# Tuning a nanobody against an Immunity protein 63 domain

The starting design was a 115-residue nanobody aimed at an Immunity protein 63 domain-containing protein from Xanthomonadaceae.

Target sequence: MCDKLGHEWPLYAVPRHDGSPHVEVSGDQLSYVVTERGSEFERRTTTSQDDLLYWLTSDMVFSLAGHYELNHREAGRDFRRIMFARELELMGRINPAWRERKEAEILDILARHPYRDENEA

Starting nanobody: EVQLVESGGGLVQAGESLRLSCAASGSISGIMYEGWYRQPPGKQREGVAAIFRRNFKVYAESVKGRFAISKANAKNTVYLQMNSLRPEDTAVYYCKVAELPSSYWGQGTQVTVSS

Predicted complex (target, then binder):
Amino acid sequence: MCDKLGHEWPLYAVPRHDGSPHVEVSGDQLSYVVTERGSEFERRTTTSQDDLLYWLTSDMVFSLAGHYELNHREAGRDFRRIMFARELELMGRINPAWRERKEAEILDILARHPYRDENEA
Amino acid sequence: EVQLVESGGGLVQAGESLRLSCAASGSISGIMYEGWYRQPPGKQREGVAAIFRRNFKVYAESVKGRFAISKANAKNTVYLQMNSLRPEDTAVYYCKVAELPSSYWGQGTQVTVSS
């Protein structure tokens, strides 16, 4: 799915009901849909192919950043420091505009949930 | 406030299996991931496995294919199935829940694998 990261990412056109996203297409509308145990938990709809690709790529980038943090943890520092930095780095390799978009999202998260190093062993 | 209690550790022989459990108490919201870490004798704590949102699972390379992480949301419990255990898997195993704004760690459970 994204050759710049050297990873294959499955794209689903049917619900798997395990929390994985799938894509629905209806006319010019593209939907990113998350289901679990037969229930829909999230749906994002757009006419923009860029939005859909951003959302799917964000999932892949998040998981790669999680794998990176698991293997490069820093004791005494909020784990999100490493994850967020890695997400931005990976997004920047793929699409500089997507990096900026991700950075804005991260800043919003941090405004509501500042880093807290004291909870990290 | 969240408290985590690990169980299922013990002494086993190489090649055997163990299943670790981590039961969470208290209210948990905003979970980013739930995971297992271990501290081998004389070494720093290292990552073993984690399960992220969208049920995405990651593993350290040293355990990939032998260990499996899972969760039972109705019980607030995360499991680590450890198969084909080796002496180098000997460690204190810790459960972690990473949530906004806090991370929580368990007290640890000892796993000892003899040859």

Residues are numbered sequentially along each chain, without an antibody numbering scheme. Nothing was measured in a lab: every structure and every outcome is a computed prediction.

The nanobody lay across a largely helical face. In CDR1, M32 rested on target F62, F79 and R80, with Y33 also against F79. In CDR2, F52 and R53 met target F62, F56 lay on target W9 and S63, and V58 covered target H67 and L70. R54 reached the target's strands, hydrogen bonding to Y32 and pairing with E42, close to the like-charged R44.

In CDR3, K96 formed a salt bridge with target E120, A98 touched target F79, and L100 leaned on target R80 and H113. Framework Y37 and W105 extended the footprint. Each candidate was compared with its parent, the best design up to that point.

## 1. F52Y/P101V/S103T

This candidate ranked worse than the parent. The added hydroxyl of Y52 hydrogen bonded to the backbone of target G66, but the ring left target M83. In CDR3, V101 and T103 settled against target H113 and F79, while K96 lost its salt bridge. The new contacts apparently did not repay the losses.

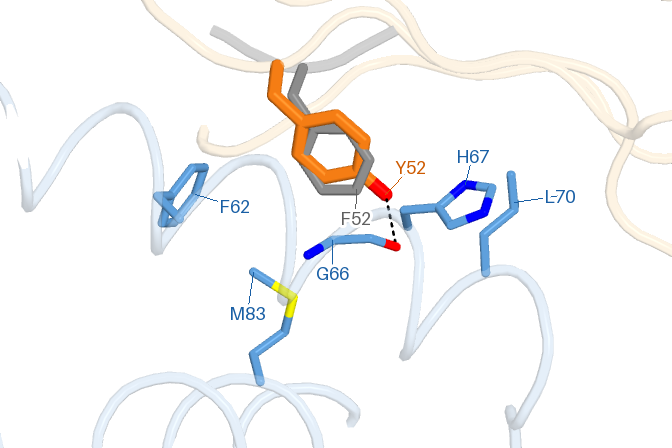
F52Y among target F62, G66 and M83, with the old side chain gray, the new one orange and target residues blue. Throughout, dashed lines are the polar contacts of just the one model drawn; the discussion ignores those that don't recur across predictions.

## 2. F52S/F56S/Y59L

The predicted effect was neutral, so the parent stayed. S52 held only target F62, and S56 traded aromatic packing for a hydrogen bond to target S63. The backbone of L59 bonded to target H67, and binder N55 to target D18. Polar contacts may have offset the removal of both CDR2 rings.

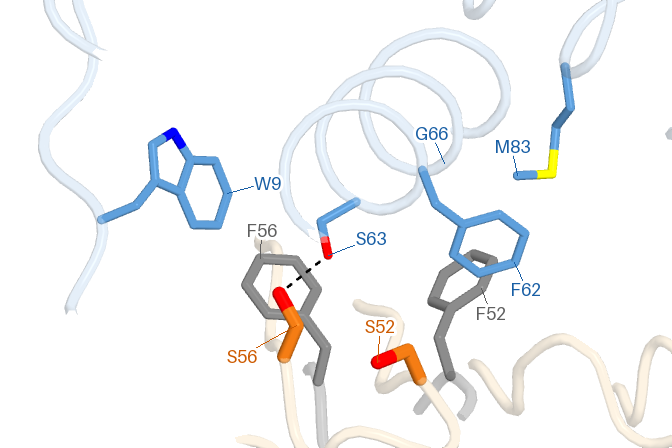
F52S and F56S near target W9, F62 and S63.

## 3. F52W/F56W/L100T

These edits were expected to hurt. The complex could not be modelled reliably, so the new contacts are unknown. Tryptophans may have crowded the helix bearing target F62, S63 and G66, while threonine shortened the side chain that had reached target R80 and H113.

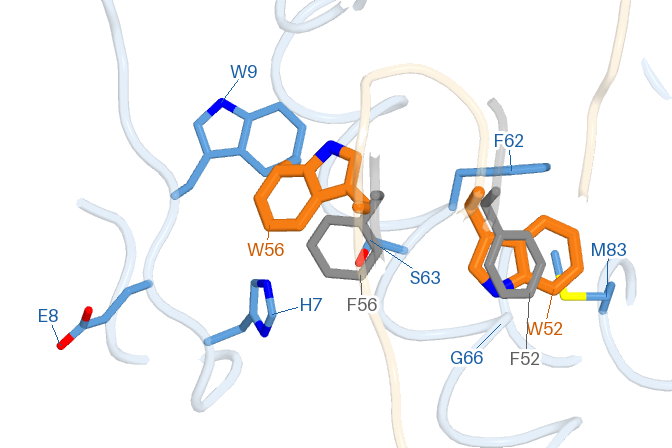
F52W and F56W beside target W9, F62, S63 and G66.

## 4. Y33I/R53L/L100Y

The candidate ranked far worse and had no dependable placement on the target. The edits altered the binder's contacts with target F79, F62 and R80 all at once, removing a charge from CDR2 and adding bulk to CDR3. No single cause could be separated out.

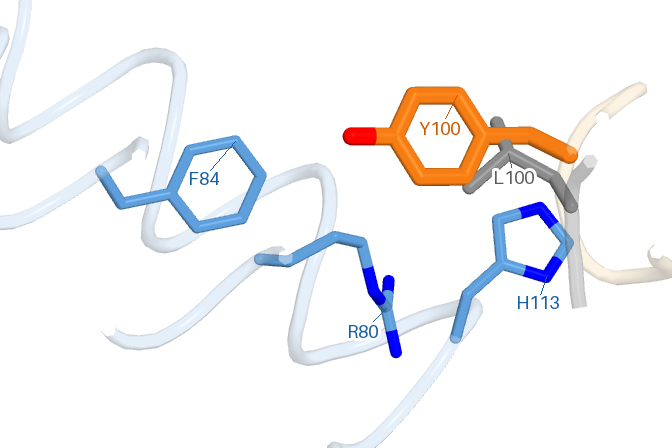
L100Y near target R80, F84 and H113.

## 5. F56S/K96R

Predicted affinity was essentially unchanged, and neither edit was kept. The longer, forked side chain of R96 paired with target E69 as well as E120 and lay against target F79. S56 again hydrogen bonded to target S63. Arginine seemed to suit this acidic pocket, though extra contacts brought the pair no net gain.

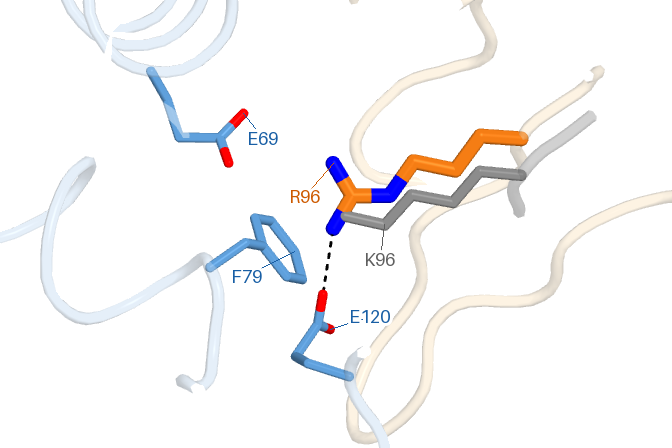
K96R among target E69, F79 and E120.

## 6. R53Y/R54S/S103Y

This combination ranked level with the parent, which was retained. Y53 stayed on target F62 and hydrogen bonded to target D59. S54 gave up the strand contacts for a backbone bond to target S20. Y103 spread over target D78, F79, R80 and N119 and bonded to E120, but K96 lost its bridge to that glutamate. Gains and losses appeared to cancel.

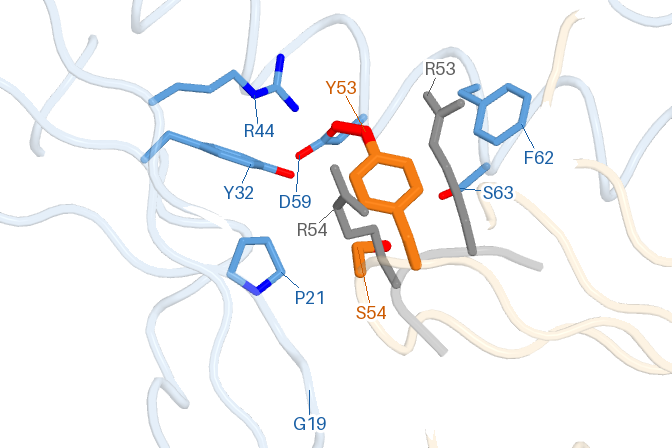
R54S and R53Y near target Y32, R44, D59 and F62.

## 7. Y33D/R53K

The predicted effect was strongly negative, and no trustworthy arrangement emerged. Aspartate put a charge where a ring had met target F79, near the acidic target E69. Lysine preserved the charge at binder position 53 but lacked arginine's flat end, which can lie against a ring such as target F62. Either edit could have been responsible.

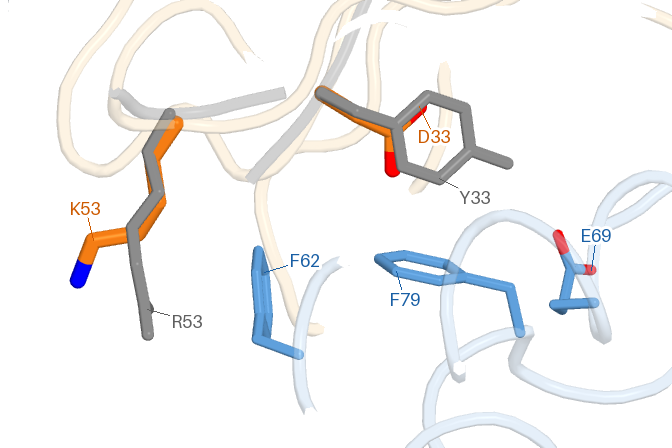
R53K and Y33D laid onto the parent's pose, near target F62, E69 and F79.

## 8. K96L/P101W

This pair was expected to reduce affinity. Leucine could not replace the salt bridge to target E120 and found no stable partner. W101 rested on target H113, but its neighbour L100 came off target R80. The lost charge pair is a plausible cause, although the tryptophan may have contributed.

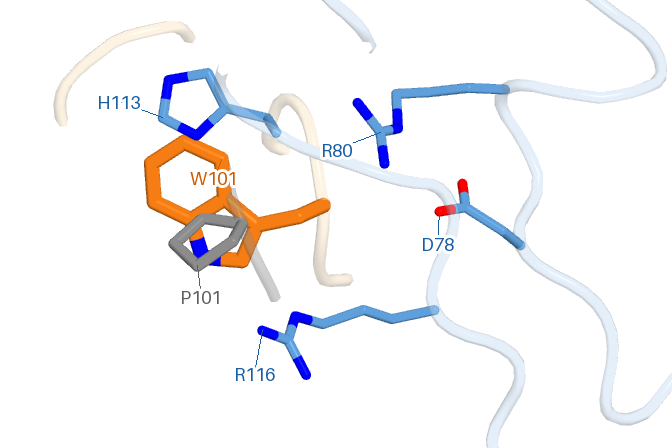
P101W beside target R80, H113 and R116.

## 9. Y33F/R53D/A98I

These edits were expected to hurt badly, and the binder's position became uncertain. F33 merely dropped a hydroxyl, but I98 added bulk against target F79, and D53 reversed a charge facing an acidic stretch that includes target D59. Crowding and repulsion are both possible explanations.

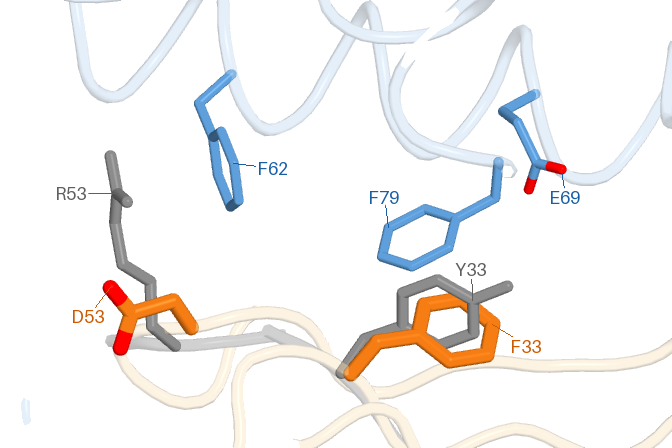
R53D and Y33F laid onto the parent's pose, with target F62, E69 and F79.

## 10. M32V/Y33L/F56L

The candidate ranked worse. V32 reached only target F62, whereas methionine had also spanned F79 and R80. L33 stayed on target F79, and L56 kept target S63 but lost W9. Binder K96 left target E120 and ended up near the like-charged R73. Thinner packing and poorer charge pairing probably both mattered.

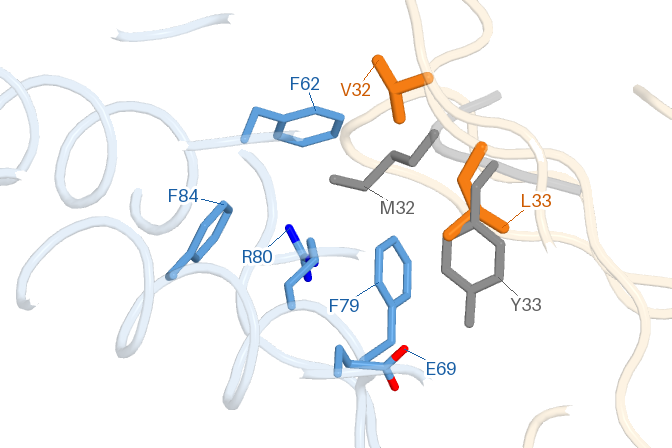
M32V and Y33L near target F62, F79 and R80.

## 11. R54G/F56T

The edits were expected neither to help nor to hurt, and were not adopted. G54 only grazed the loop around target S20, while T56 kept contact with target W9. Binder R53 took over the hydrogen bond to target Y32 and the salt bridge to E42, which may explain why R54 was dispensable here.

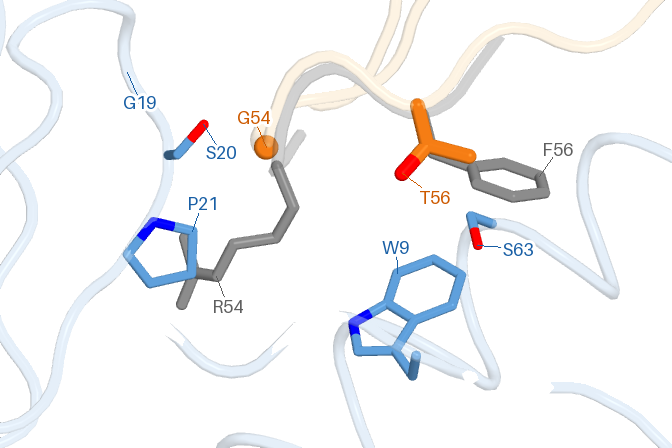
R54G and F56T near target W9, G19, S20 and S63, with the old binder laid onto the new pose.

## 12. R53F/N55H/S103T

A large drop in affinity was predicted, with no reliable model of the interface. Phenylalanine removed the ability of binder position 53 to form side-chain hydrogen bonds, which arginine and tyrosine shared. H55 enlarged a residue beside target D18, and T103 branched one near target F79. The cause remained unresolved.

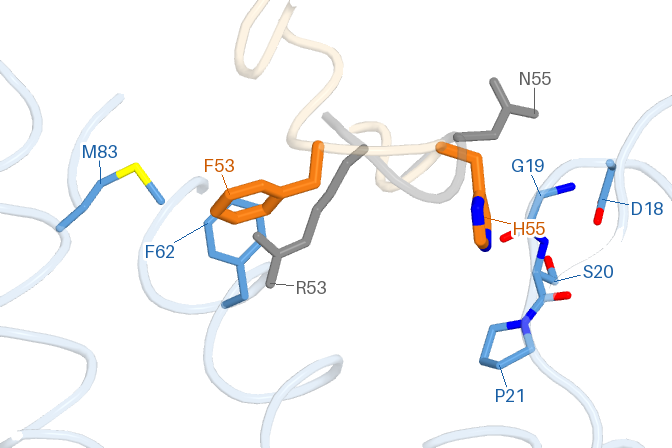
R53F and N55H laid onto the parent's pose, near target D18, S20 and F62.

## 13. V58W/K96E

This candidate ranked far below the parent and could not be placed with confidence. E96 set a negative charge where lysine had paired with target E120, which would be expected to repel. Tryptophan may also have been too large for the space valine filled against target H67 and L70.

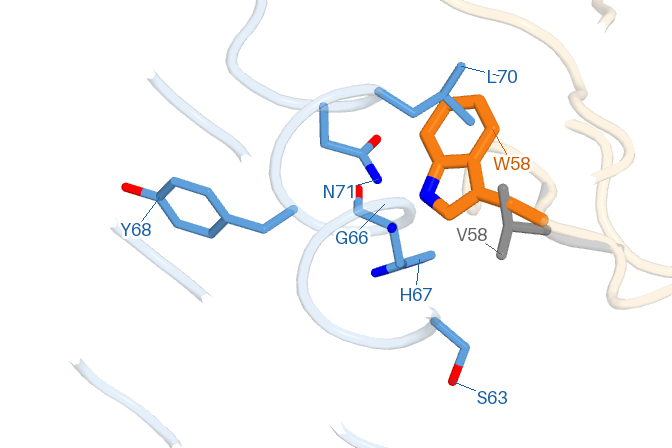
V58W laid onto the parent's pose, against target G66, H67 and L70.

## 14. R54G/P101S

The predicted effect was negligible, leaving the parent in place. G54 made backbone hydrogen bonds with target G19 and S20, and binder R53 again picked up target E42. In CDR3, S101 sat on target H113, and L100 exchanged packing on target R80 for a backbone bond. Both loops seemed able to rearrange at little cost.

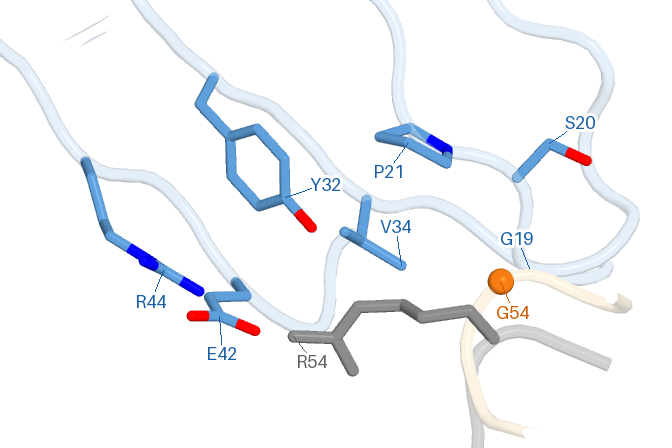
R54G near target G19, S20, Y32 and E42.

## 15. F52L/S102G

These edits were expected to enhance affinity, and the candidate became the parent. L52 kept target F62 and G66, adding S63 and giving up M83. G102, like the serine before it, only brushed target N119. The backbone of L100 bonded to target R80, and N55 to the backbone of target D18. Leucine may fit the helix better than a ring, or glycine may have relaxed CDR3; the two were not tested separately.

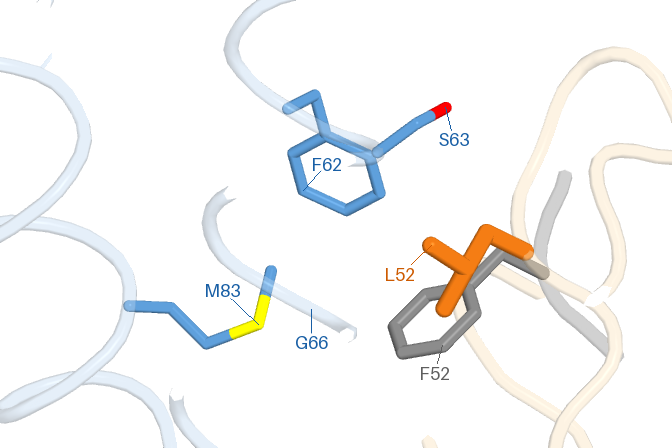
F52L against target F62, S63, G66 and M83.

## 16. Y33G/V58I/P101S

The predicted effect was positive, and all three edits were carried forward. In the new parent, V58 had packed only on target H67, whereas the slightly larger I58 covered G66, H67 and L70. G33 gave up target F79, and S101 held target H113 as proline had. L52 came off target G66, and R53 lost a salt bridge that it made to target D59 in the parent. Fuller packing at position 58 is a plausible source of the gain, but it was not isolated.

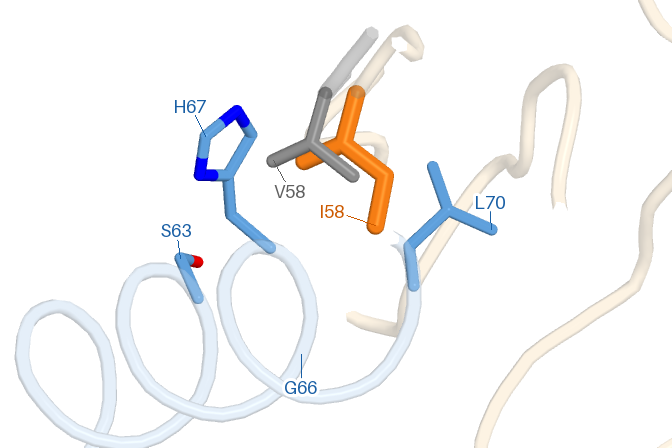
V58I against target G66, H67 and L70.

## 17. R54S/F56D/S101H

The candidate ranked far worse, without a credible bound arrangement. Serine removed the parent's salt bridges from R54 to target E42 and D59, aspartate put a charge against target W9 and S63, and histidine added bulk at target H113. Since R54S had been tolerated in candidate 6, the added acid or the combined loss of positive charge and packing may have mattered more.

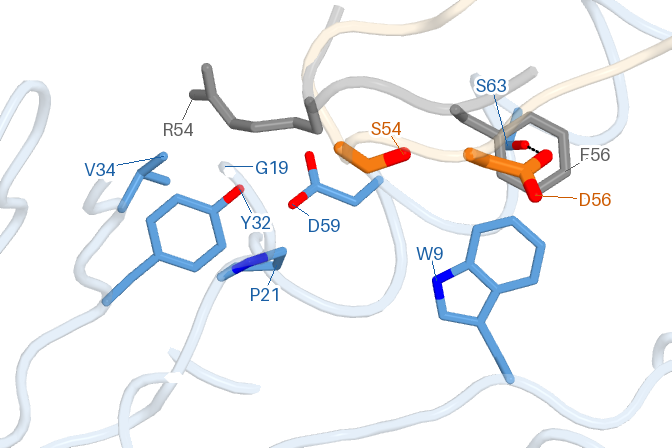
R54S and F56D near target W9, Y32, D59 and S63.

## 18. R53I/L100S/S103H

The edits were expected to reduce affinity sharply. I53 still touched target F62 but offered no polar group. S100 lost leucine's packing on target I109 and the backbone bond to R80, while H103 lost serine's hydrogen bond to target E120. The loosening of CDR3 probably contributed.

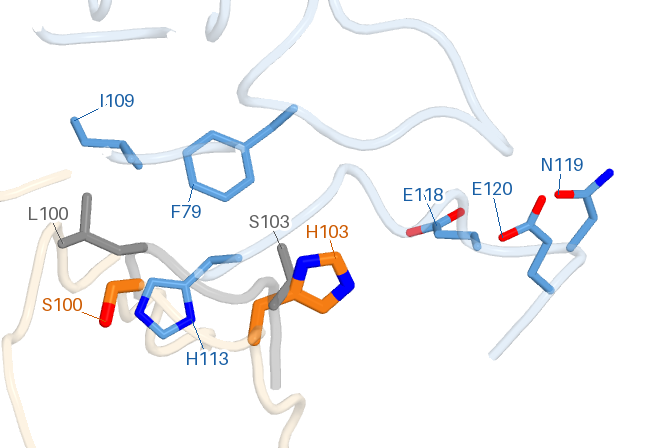
S103H and L100S near target F79, I109, H113 and E120.

## What this target wants from a binder

The best design was candidate 16, carrying Y33G/F52L/V58I/P101S/S102G. It ranked far better than the start, and its interface was predicted with confidence.

Final nanobody: EVQLVESGGGLVQAGESLRLSCAASGSISGIMGEGWYRQPPGKQREGVAAILRRNFKIYAESVKGRFAISKANAKNTVYLQMNSLRPEDTAVYYCKVAELSGSYWGQGTQVTVSS

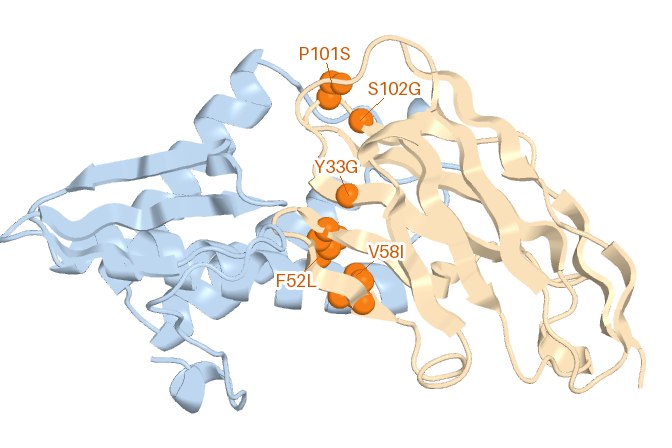
The final complex, with the target pale blue, the binder pale orange and side chains that differ from the start as orange spheres.

The predictions favor medium-sized hydrophobic side chains over the target's helices: M32 spanning target F62, F79 and R80, L52 on F62 and S63, I58 along G66, H67 and L70, and L100 on I109. Every candidate with an added tryptophan, or with L100 replaced, ranked worse, although these edits always came with others.

Around that core, they favor positive or hydrogen-bonding groups facing the target's acids. Binder position 96 suited lysine or arginine near target E120. At position 53, only tyrosine replaced arginine without a predicted loss. R54 paired with target E42 and D59, but could be dropped in candidates where R53 or other new contacts appeared to compensate. Every candidate that introduced an acid, at 33, 53, 56 or 96, ranked far worse.

Small residues fitted at binder positions 33, 101 and 102, and position 56 tolerated serine or threonine. Overall, the predictions favor close aliphatic packing with the charge pairs preserved, while avoiding oversized rings on the helix and added negative charge.